Interviewer: The target is the bacterial thiamine biosynthesis protein ThiS: MHVIVNGTCHEFDTNTNLQQLLEWLKIAKGRIAIELNGEIVPKSQFYQQQLNSGDKIEIVQAIGGG

The starting antibody Fv, numbered sequentially along its heavy (H:) and light (L:) chains, is: VH: EVQLVESGGGLVQPGGSLRLSCAASGFTDTDYIVNWVRQAPGKGLEWVGQIRAYGDVSTTHYAESVKGRFTISRDDSKNSLYLQMNSLKTEDTAVYYCARSGIWDPDKYYWGQGTTVTVSS VL: DIVMTQTPLSLSVTPGQPASISCKSSQSLQNILNVNSLNWVLQKPGQSPQRLIYEASNRQSGVPDRFSGSGSGTDFTLKISRVEAEDVGVYYCMQDYDLVTFGQGTKLEIK

Backbone model:
Amino acid sequence: MHVIVNGTCHEFDTNTNLQQLLEWLKIAKGRIAIELNGEIVPKSQFYQQQLNSGDKIEIVQAIGGG
Amino acid sequence: EVQLVESGGGLVQPGGSLRLSCAASGFTDTDYIVNWVRQAPGKGLEWVGQIRAYGDVSTTHYAESVKGRFTISRDDSKNSLYLQMNSLKTEDTAVYYCARSGIWDPDKYYWGQGTTVTVSS
Amino acid sequence: DIVMTQTPLSLSVTPGQPASISCKSSQSLQNILNVNSLNWVLQKPGQSPQRLIYEASNRQSGVPDRFSGSGSGTDFTLKISRVEAEDVGVYYCMQDYDLVTFGQGTKLEIK
Repeated sequence: MHVIVNGTCHEFDTNTNLQQLLEWLKIAKGRIAIELNGEIVPKSQFYQQQLNSGDKIEIVQAIGGG
Repeated sequence: EVQLVESGGGLVQPGGSLRLSCAASGFTDTDYIVNWVRQAPGKGLEWVGQIRAYGDVSTTHYAESVKGRFTISRDDSKNSLYLQMNSLKTEDTAVYYCARSGIWDPDKYYWGQGTTVTVSS
Repeated sequence: DIVMTQTPLSLSVTPGQPASISCKSSQSLQNILNVNSLNWVLQKPGQSPQRLIYEASNRQSGVPDRFSGSGSGTDFTLKISRVEAEDVGVYYCMQDYDLVTFGQGTKLEIK
């Protein structure tokens, strides 16, 4: 399965969820915001969000307090 | 406000077992990492293992020196984590700390006071 | 395992003078967001450890601004602009990029 993360293609096994992807990329921490195919994904949904081939993920680091 | 308290340390013979507790109070986050870190007398800090919690889901990892002997578990009803230490060796003698961070707020980082484990015959 | 190497292993500093501690990792600690998972931890005599710096350069809340961290990739530095008596203790760099490992520690003393 191919997923595009901040414009870079990454290959994974099938049945990967968003949380697993973030952990594999070493970005599953800190003040981050995530868009999947143009839609915000709340952190509480990362484990339920299944990924499909061709999904586009935009990850930004939020500045400021928690 | 927030507090981490380790307990369960003591004197034990080689080959023995001991269970340490890390009791958490005042925390509201559901997504956190707790690292167990130890310090042998007169030595530096050494990572022992961690638990990463995302709500009800958690994963554990261990240093090679303790893998297969130590197990981290959680009891959410008591807001506590446990370090089960089996087949203890004299080199496991140390002060044991738990350190907790919020996964999504990196400025939230807390250490307990430590609990002392002595393994000697 | 990522190996963390600190230099020097001990420092003796006159109050009011600067101090600098180096930390080198066996592999890059930088992720695709350019975040470096490098922390500085201080253990004062008889106390639990406390974190001073996270993500290489961010001061923990409550840490005086005389402490600063810098560096990226494999090379990191902690600086104390003016050492005070309360700064004595052992300083550790700690990576949390892939699990956790500590440097050997740098003992800071006042002379």

Designer: The structures here are computed rather than measured, so every effect on binding is a prediction.

Interviewer: H:D105 forms a salt bridge with target R31, and L:S37 hydrogen-bonds to target K29. How would binding shift with H:D105→E and L:S37→W?

Designer: It is predicted to stay about the same, so neither is kept. Both polar contacts go, while the tryptophan rests against target I27 and K29, perhaps offsetting the loss.

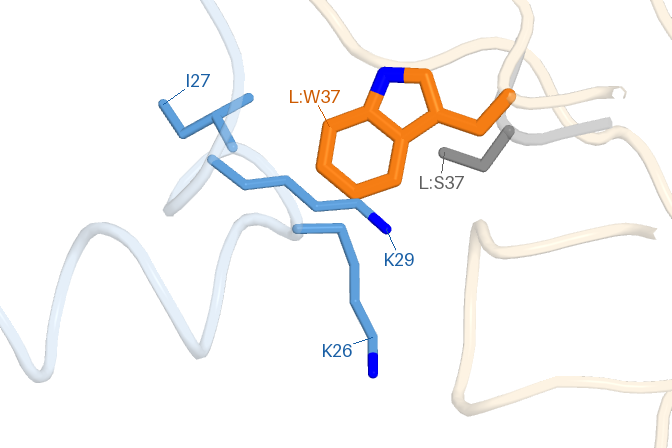
L:S37→W beside target K26, I27 and K29, with the old side chain gray, the new one orange and the target blue. The close-ups each come from a single predicted structure, whose polar contacts are dashed; some don't hold up in repeat predictions, and the text doesn't count them.

Interviewer: H:Y54 hydrogen-bonds to target Q19 and E23 and touches Y47, while L:N31 bonds to the target's K26 backbone. Are H:Y54→F and L:N31→M deleterious together?

Designer: Yes, severely so in the prediction, and both are dropped. No reliable binding arrangement emerges. Both mutations remove hydrogen-bonding groups, so either could be responsible.

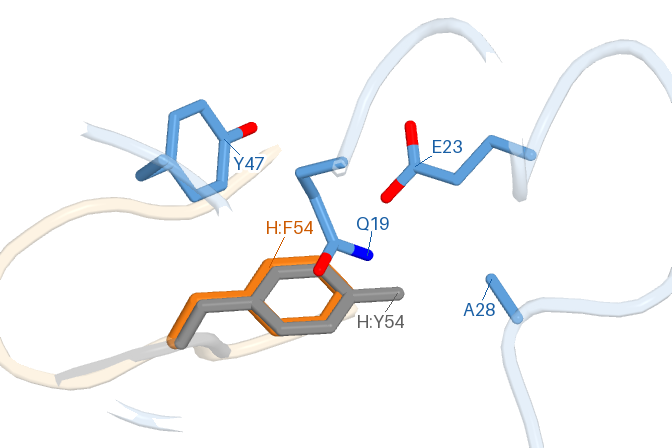
H:Y54→F overlaid on the earlier pose, with target Q19, E23 and Y47.

Interviewer: H:M103 would replace an isoleucine that touches target K29 and pairs backbones with G30. Does this H:I103→M variant hold on as well as before?

Designer: Yes, and predicted binding improves, making it the best design so far. The backbone bond survives, the K29 contact goes, and packing shifts around target E23 and K26. These changes don't clearly explain the gain.

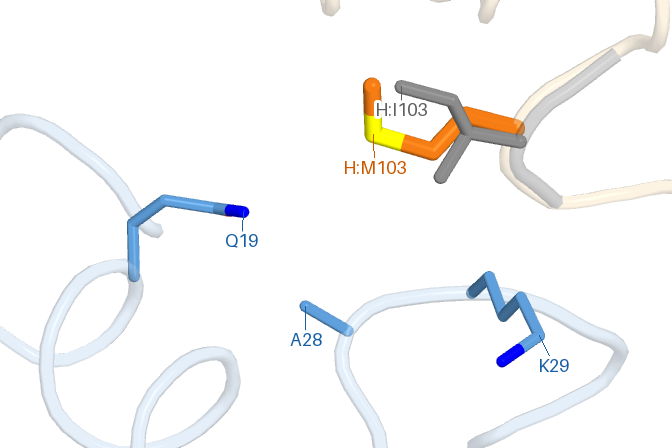
H:I103→M with target Q19, A28 and K29.

Interviewer: H:W104 nestles among target A28, K29, I32, K43 and F46. What would H:W104→D do to binding?

Designer: It is expected to weaken it, so tryptophan stays. Aspartate makes a salt bridge with target K43 but loses the other partners. A charge pair apparently cannot replace the ring's broad packing.

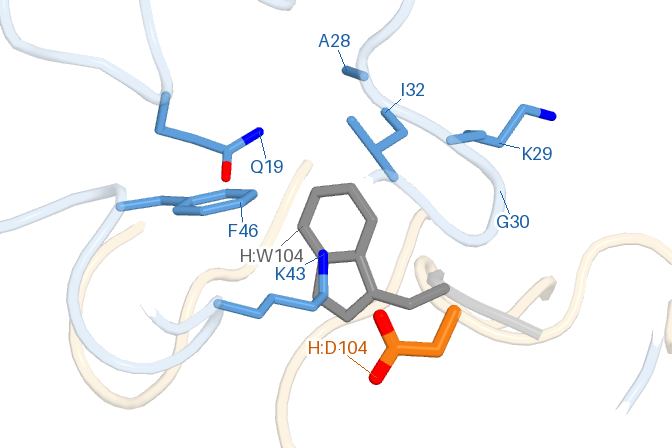
H:W104→D with target A28, K29, I32, K43 and F46.

Interviewer: H:P106 lies against target G30 and R31. Is H:P106→T deleterious?

Designer: No, it is modeled as neutral, and it isn't kept. Threonine touches only target G30, while H:D107 pairs with target R31 and L:L33 reaches target Q61, possibly compensating.

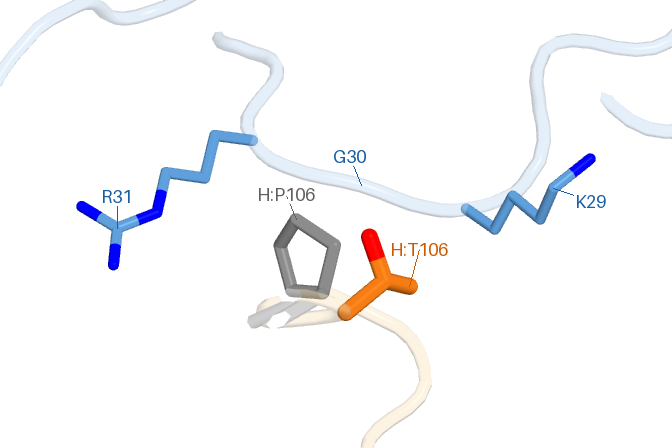
H:P106→T with target K29, G30 and R31.

Interviewer: The L:D96 backbone hydrogen-bonds to target K29, and L:Y97 leans on target K26. With L:D96→Y and L:Y97→Q, does the binder hold on as well?

Designer: No, its predicted hold is far poorer, with no dependable placement, so both are discarded. Crowding near target K29 or losing the ring beside K26 could be to blame.

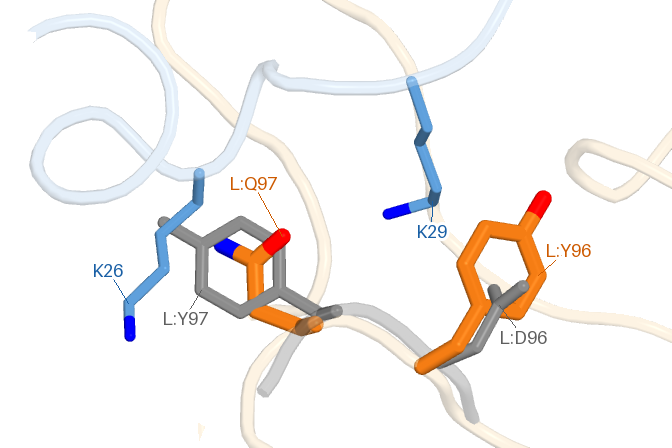
L:D96→Y and L:Y97→Q overlaid on the earlier pose, with target K26 and K29.

Interviewer: L:S37 still hydrogen-bonds to target K29, while L:Q60 has no lasting target contact. How would binding shift with L:S37→Q and L:Q60→A?

Designer: It is predicted to strengthen, and both carry forward. Glutamine only grazes target K29, and alanine stays off the interface. However, H:I33 now meets target K29, and H:D107 forms a salt bridge with target R31. The benefit may be indirect, and neither mutation can be credited alone.

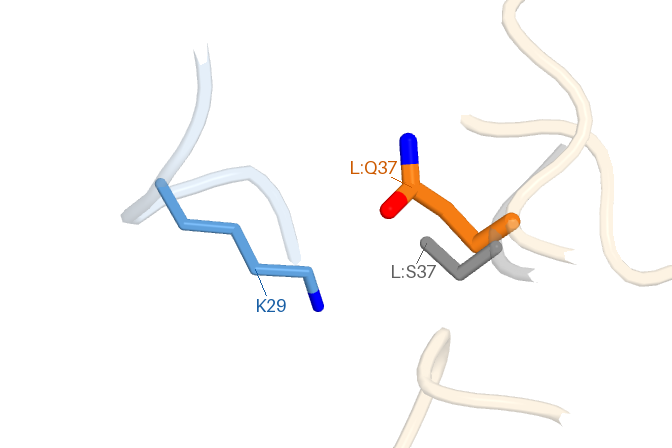
L:S37→Q with target K29.

Interviewer: Given that faint contact with target K29, is L:Q37→Y deleterious?

Designer: Yes, computed binding weakens, so glutamine stays. Tyrosine presses on target K29 and bonds to its backbone, but H:D107 loses target R31 and L:L33 loses target V60. Accommodating the ring may cost more elsewhere than it gains locally.

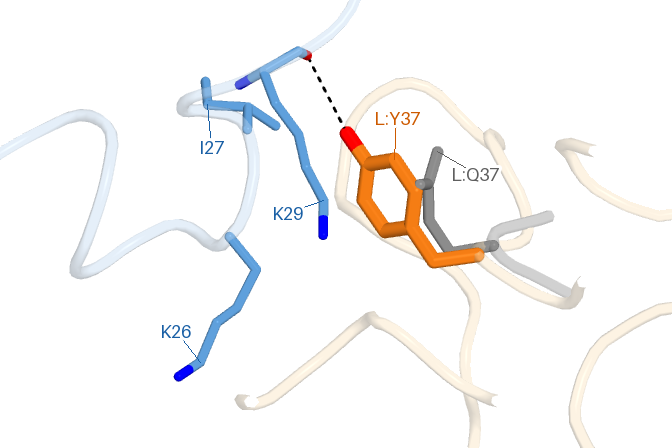
L:Q37→Y with target K26, I27 and K29.

Interviewer: H:W104 reaches target I32, K43 and F46, and H:P106 touches target G30 and R31. Does a variant with H:W104→R and H:P106→A keep its hold?

Designer: No, it is predicted to hold far less well and is set aside. Its position on the target is uncertain. Arginine may be repelled by the target's nearby positive charges, though this step doesn't isolate it.

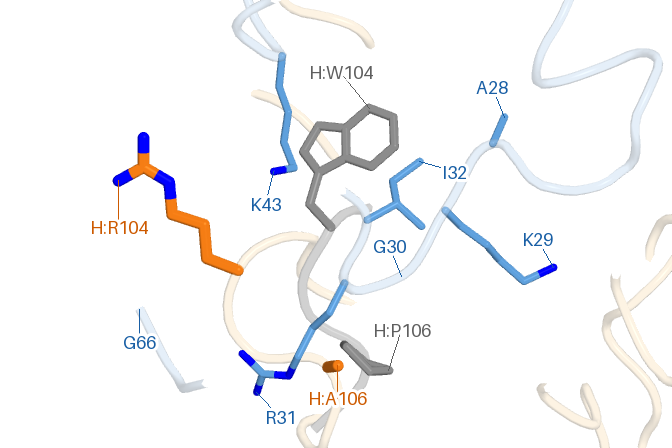
H:W104→R and H:P106→A overlaid on the earlier pose, with target K29, G30, R31, I32 and K43.

Interviewer: How would binding shift with H:W104→A alone, removing the ring that spans target A28, K29, I32, K43 and F46?

Designer: It is expected to weaken greatly, so the mutation is dropped. Alanine merely brushes target G30, R31 and K43, and H:R52 loses its bond to the target's A28 backbone. A methyl group probably leaves the site largely empty.

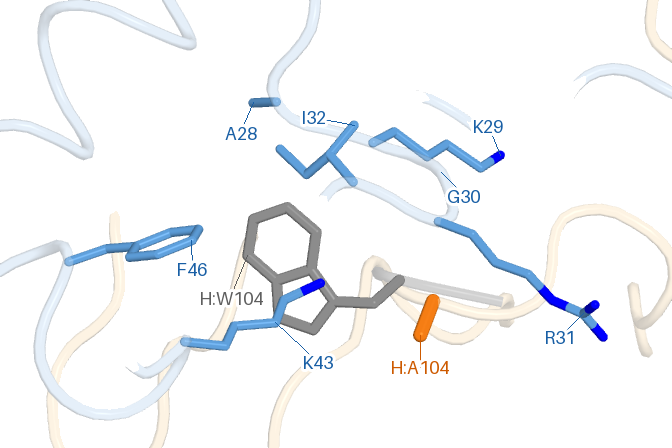
H:W104→A with target G30, R31, I32, K43 and F46.

Interviewer: Is H:W104→L, a larger hydrophobic replacement at that same patch, deleterious?

Designer: Yes, strongly so by prediction, and tryptophan remains. Leucine touches target K43, and its backbone bonds to target R31, but it misses I32 and F46. The site seems to need size and a flat shape as well as hydrophobicity.

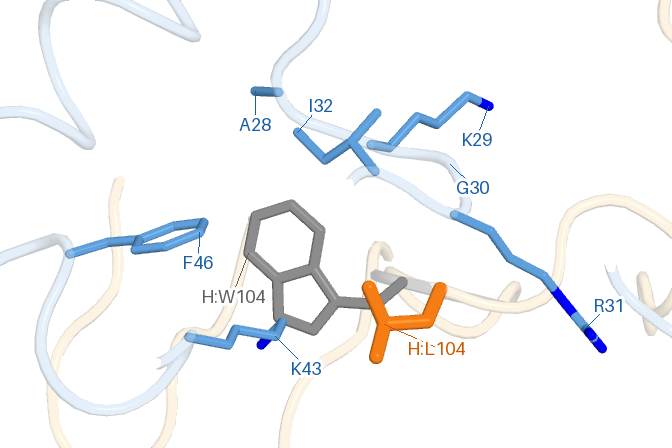
H:W104→L with target R31, I32, K43 and F46.

Interviewer: H:W104 covers that patch, and L:L33 covers target I27, I59, V60 and Q61. Does the binder hold on as well with H:W104→Q and L:L33→V?

Designer: No, modeled binding is much weaker, and neither is kept. Glutamine meets only target G30 and K43, and valine only target I59 and V60. Reduced packing at either site could contribute.

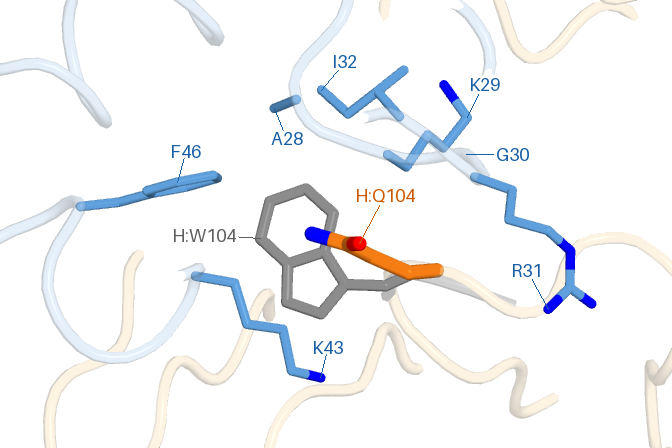
H:W104→Q with target G30, I32, K43 and F46.

Interviewer: H:D56 has no consistent target partner, and H:P106 sits against target G30 and R31. How would binding shift with H:D56→P and H:P106→D?

Designer: It is predicted to strengthen, giving a new best design so far. H:P56 rests on target Y47, while H:D106 only skims target K29 and G30. H:Y54 and H:T59 gain packing against target E23, and H:T59 hydrogen-bonds to it. Proline may steady this CDR-H2 loop, but the two mutations' contributions can't be separated.

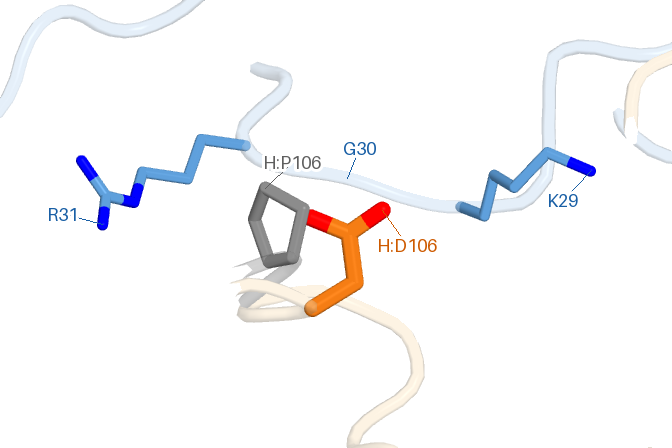
H:P106→D with target K29, G30 and R31.

Interviewer: L:D96 bonds to target K29 through its backbone. Is L:D96→V deleterious?

Designer: No, the prediction is neutral, and aspartate stays. Valine preserves the bond and adds packing against target K29, suggesting that the negative charge is dispensable here.

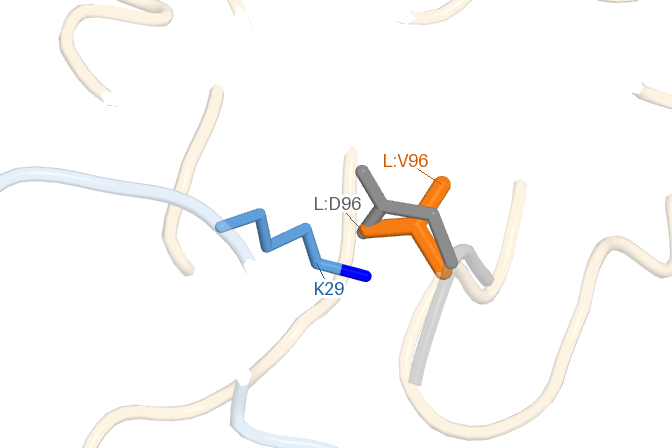
L:D96→V with target K29.

Interviewer: H:T59 hydrogen-bonds to target E23, and L:D96 to target K29. Does a variant with H:T59→K and L:D96→R hold on as well?

Designer: No, predicted binding falls sharply, and both are rejected. No convincing complex forms in the model. Lysine removes the hydroxyl beside target E23, and arginine may crowd or repel target K29. Either could matter.

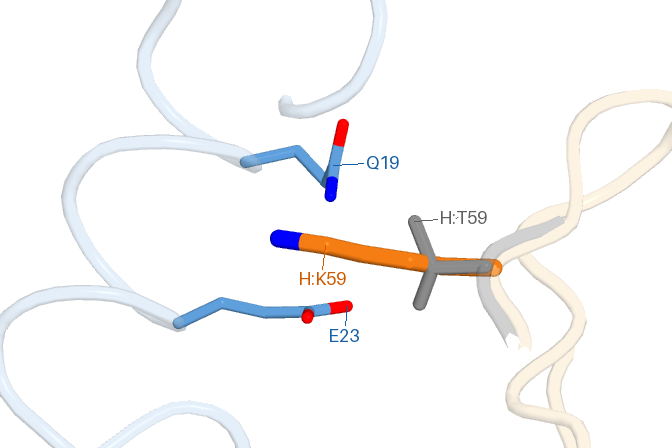
H:T59→K overlaid on the earlier pose, with target Q19 and E23.

Interviewer: Which design comes out best overall?

Designer: The one carrying H:D56→P, H:I103→M, H:P106→D, L:S37→Q and L:Q60→A. It is predicted to bind far better than the start, with a confidently modeled interface: VH: EVQLVESGGGLVQPGGSLRLSCAASGFTDTDYIVNWVRQAPGKGLEWVGQIRAYGPVSTTHYAESVKGRFTISRDDSKNSLYLQMNSLKTEDTAVYYCARSGMWDDDKYYWGQGTTVTVSS VL: DIVMTQTPLSLSVTPGQPASISCKSSQSLQNILNVNQLNWVLQKPGQSPQRLIYEASNRASGVPDRFSGSGSGTDFTLKISRVEAEDVGVYYCMQDYDLVTFGQGTKLEIK

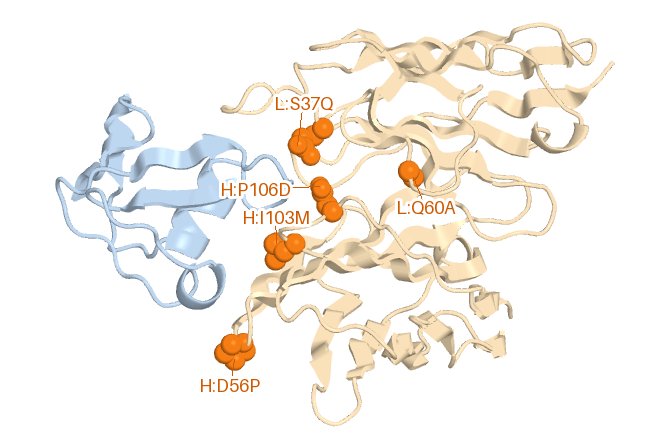
The final complex, with the target pale blue, the binder pale orange and the changed side chains as orange spheres.

Interviewer: What does this target want from a binder?

Designer: The predictions most clearly favor tryptophan at H:104, spread across target A28, K29, I32, K43 and F46. They also favor methionine over isoleucine at H:103 and glutamine over tyrosine at L:37.

Other preferences rest on contacts and paired mutations. In the favored design, acidic H:D105 and H:D107 meet target R31, and L:D98 meets target K26. Hydrogen-bonding H:Y54, H:T59 and H:H61 surround target E23. Nonpolar H:P56 and H:V57 cover target Y47, L:L33 covers target I27 and I59, and the L:Y97 ring lies along target K26.

The predictions argue against smaller or charged residues at H:104. More tentatively, they discourage removing the hydroxyls near target E23 or adding bulky side chains at L:96, where aspartate and valine both serve.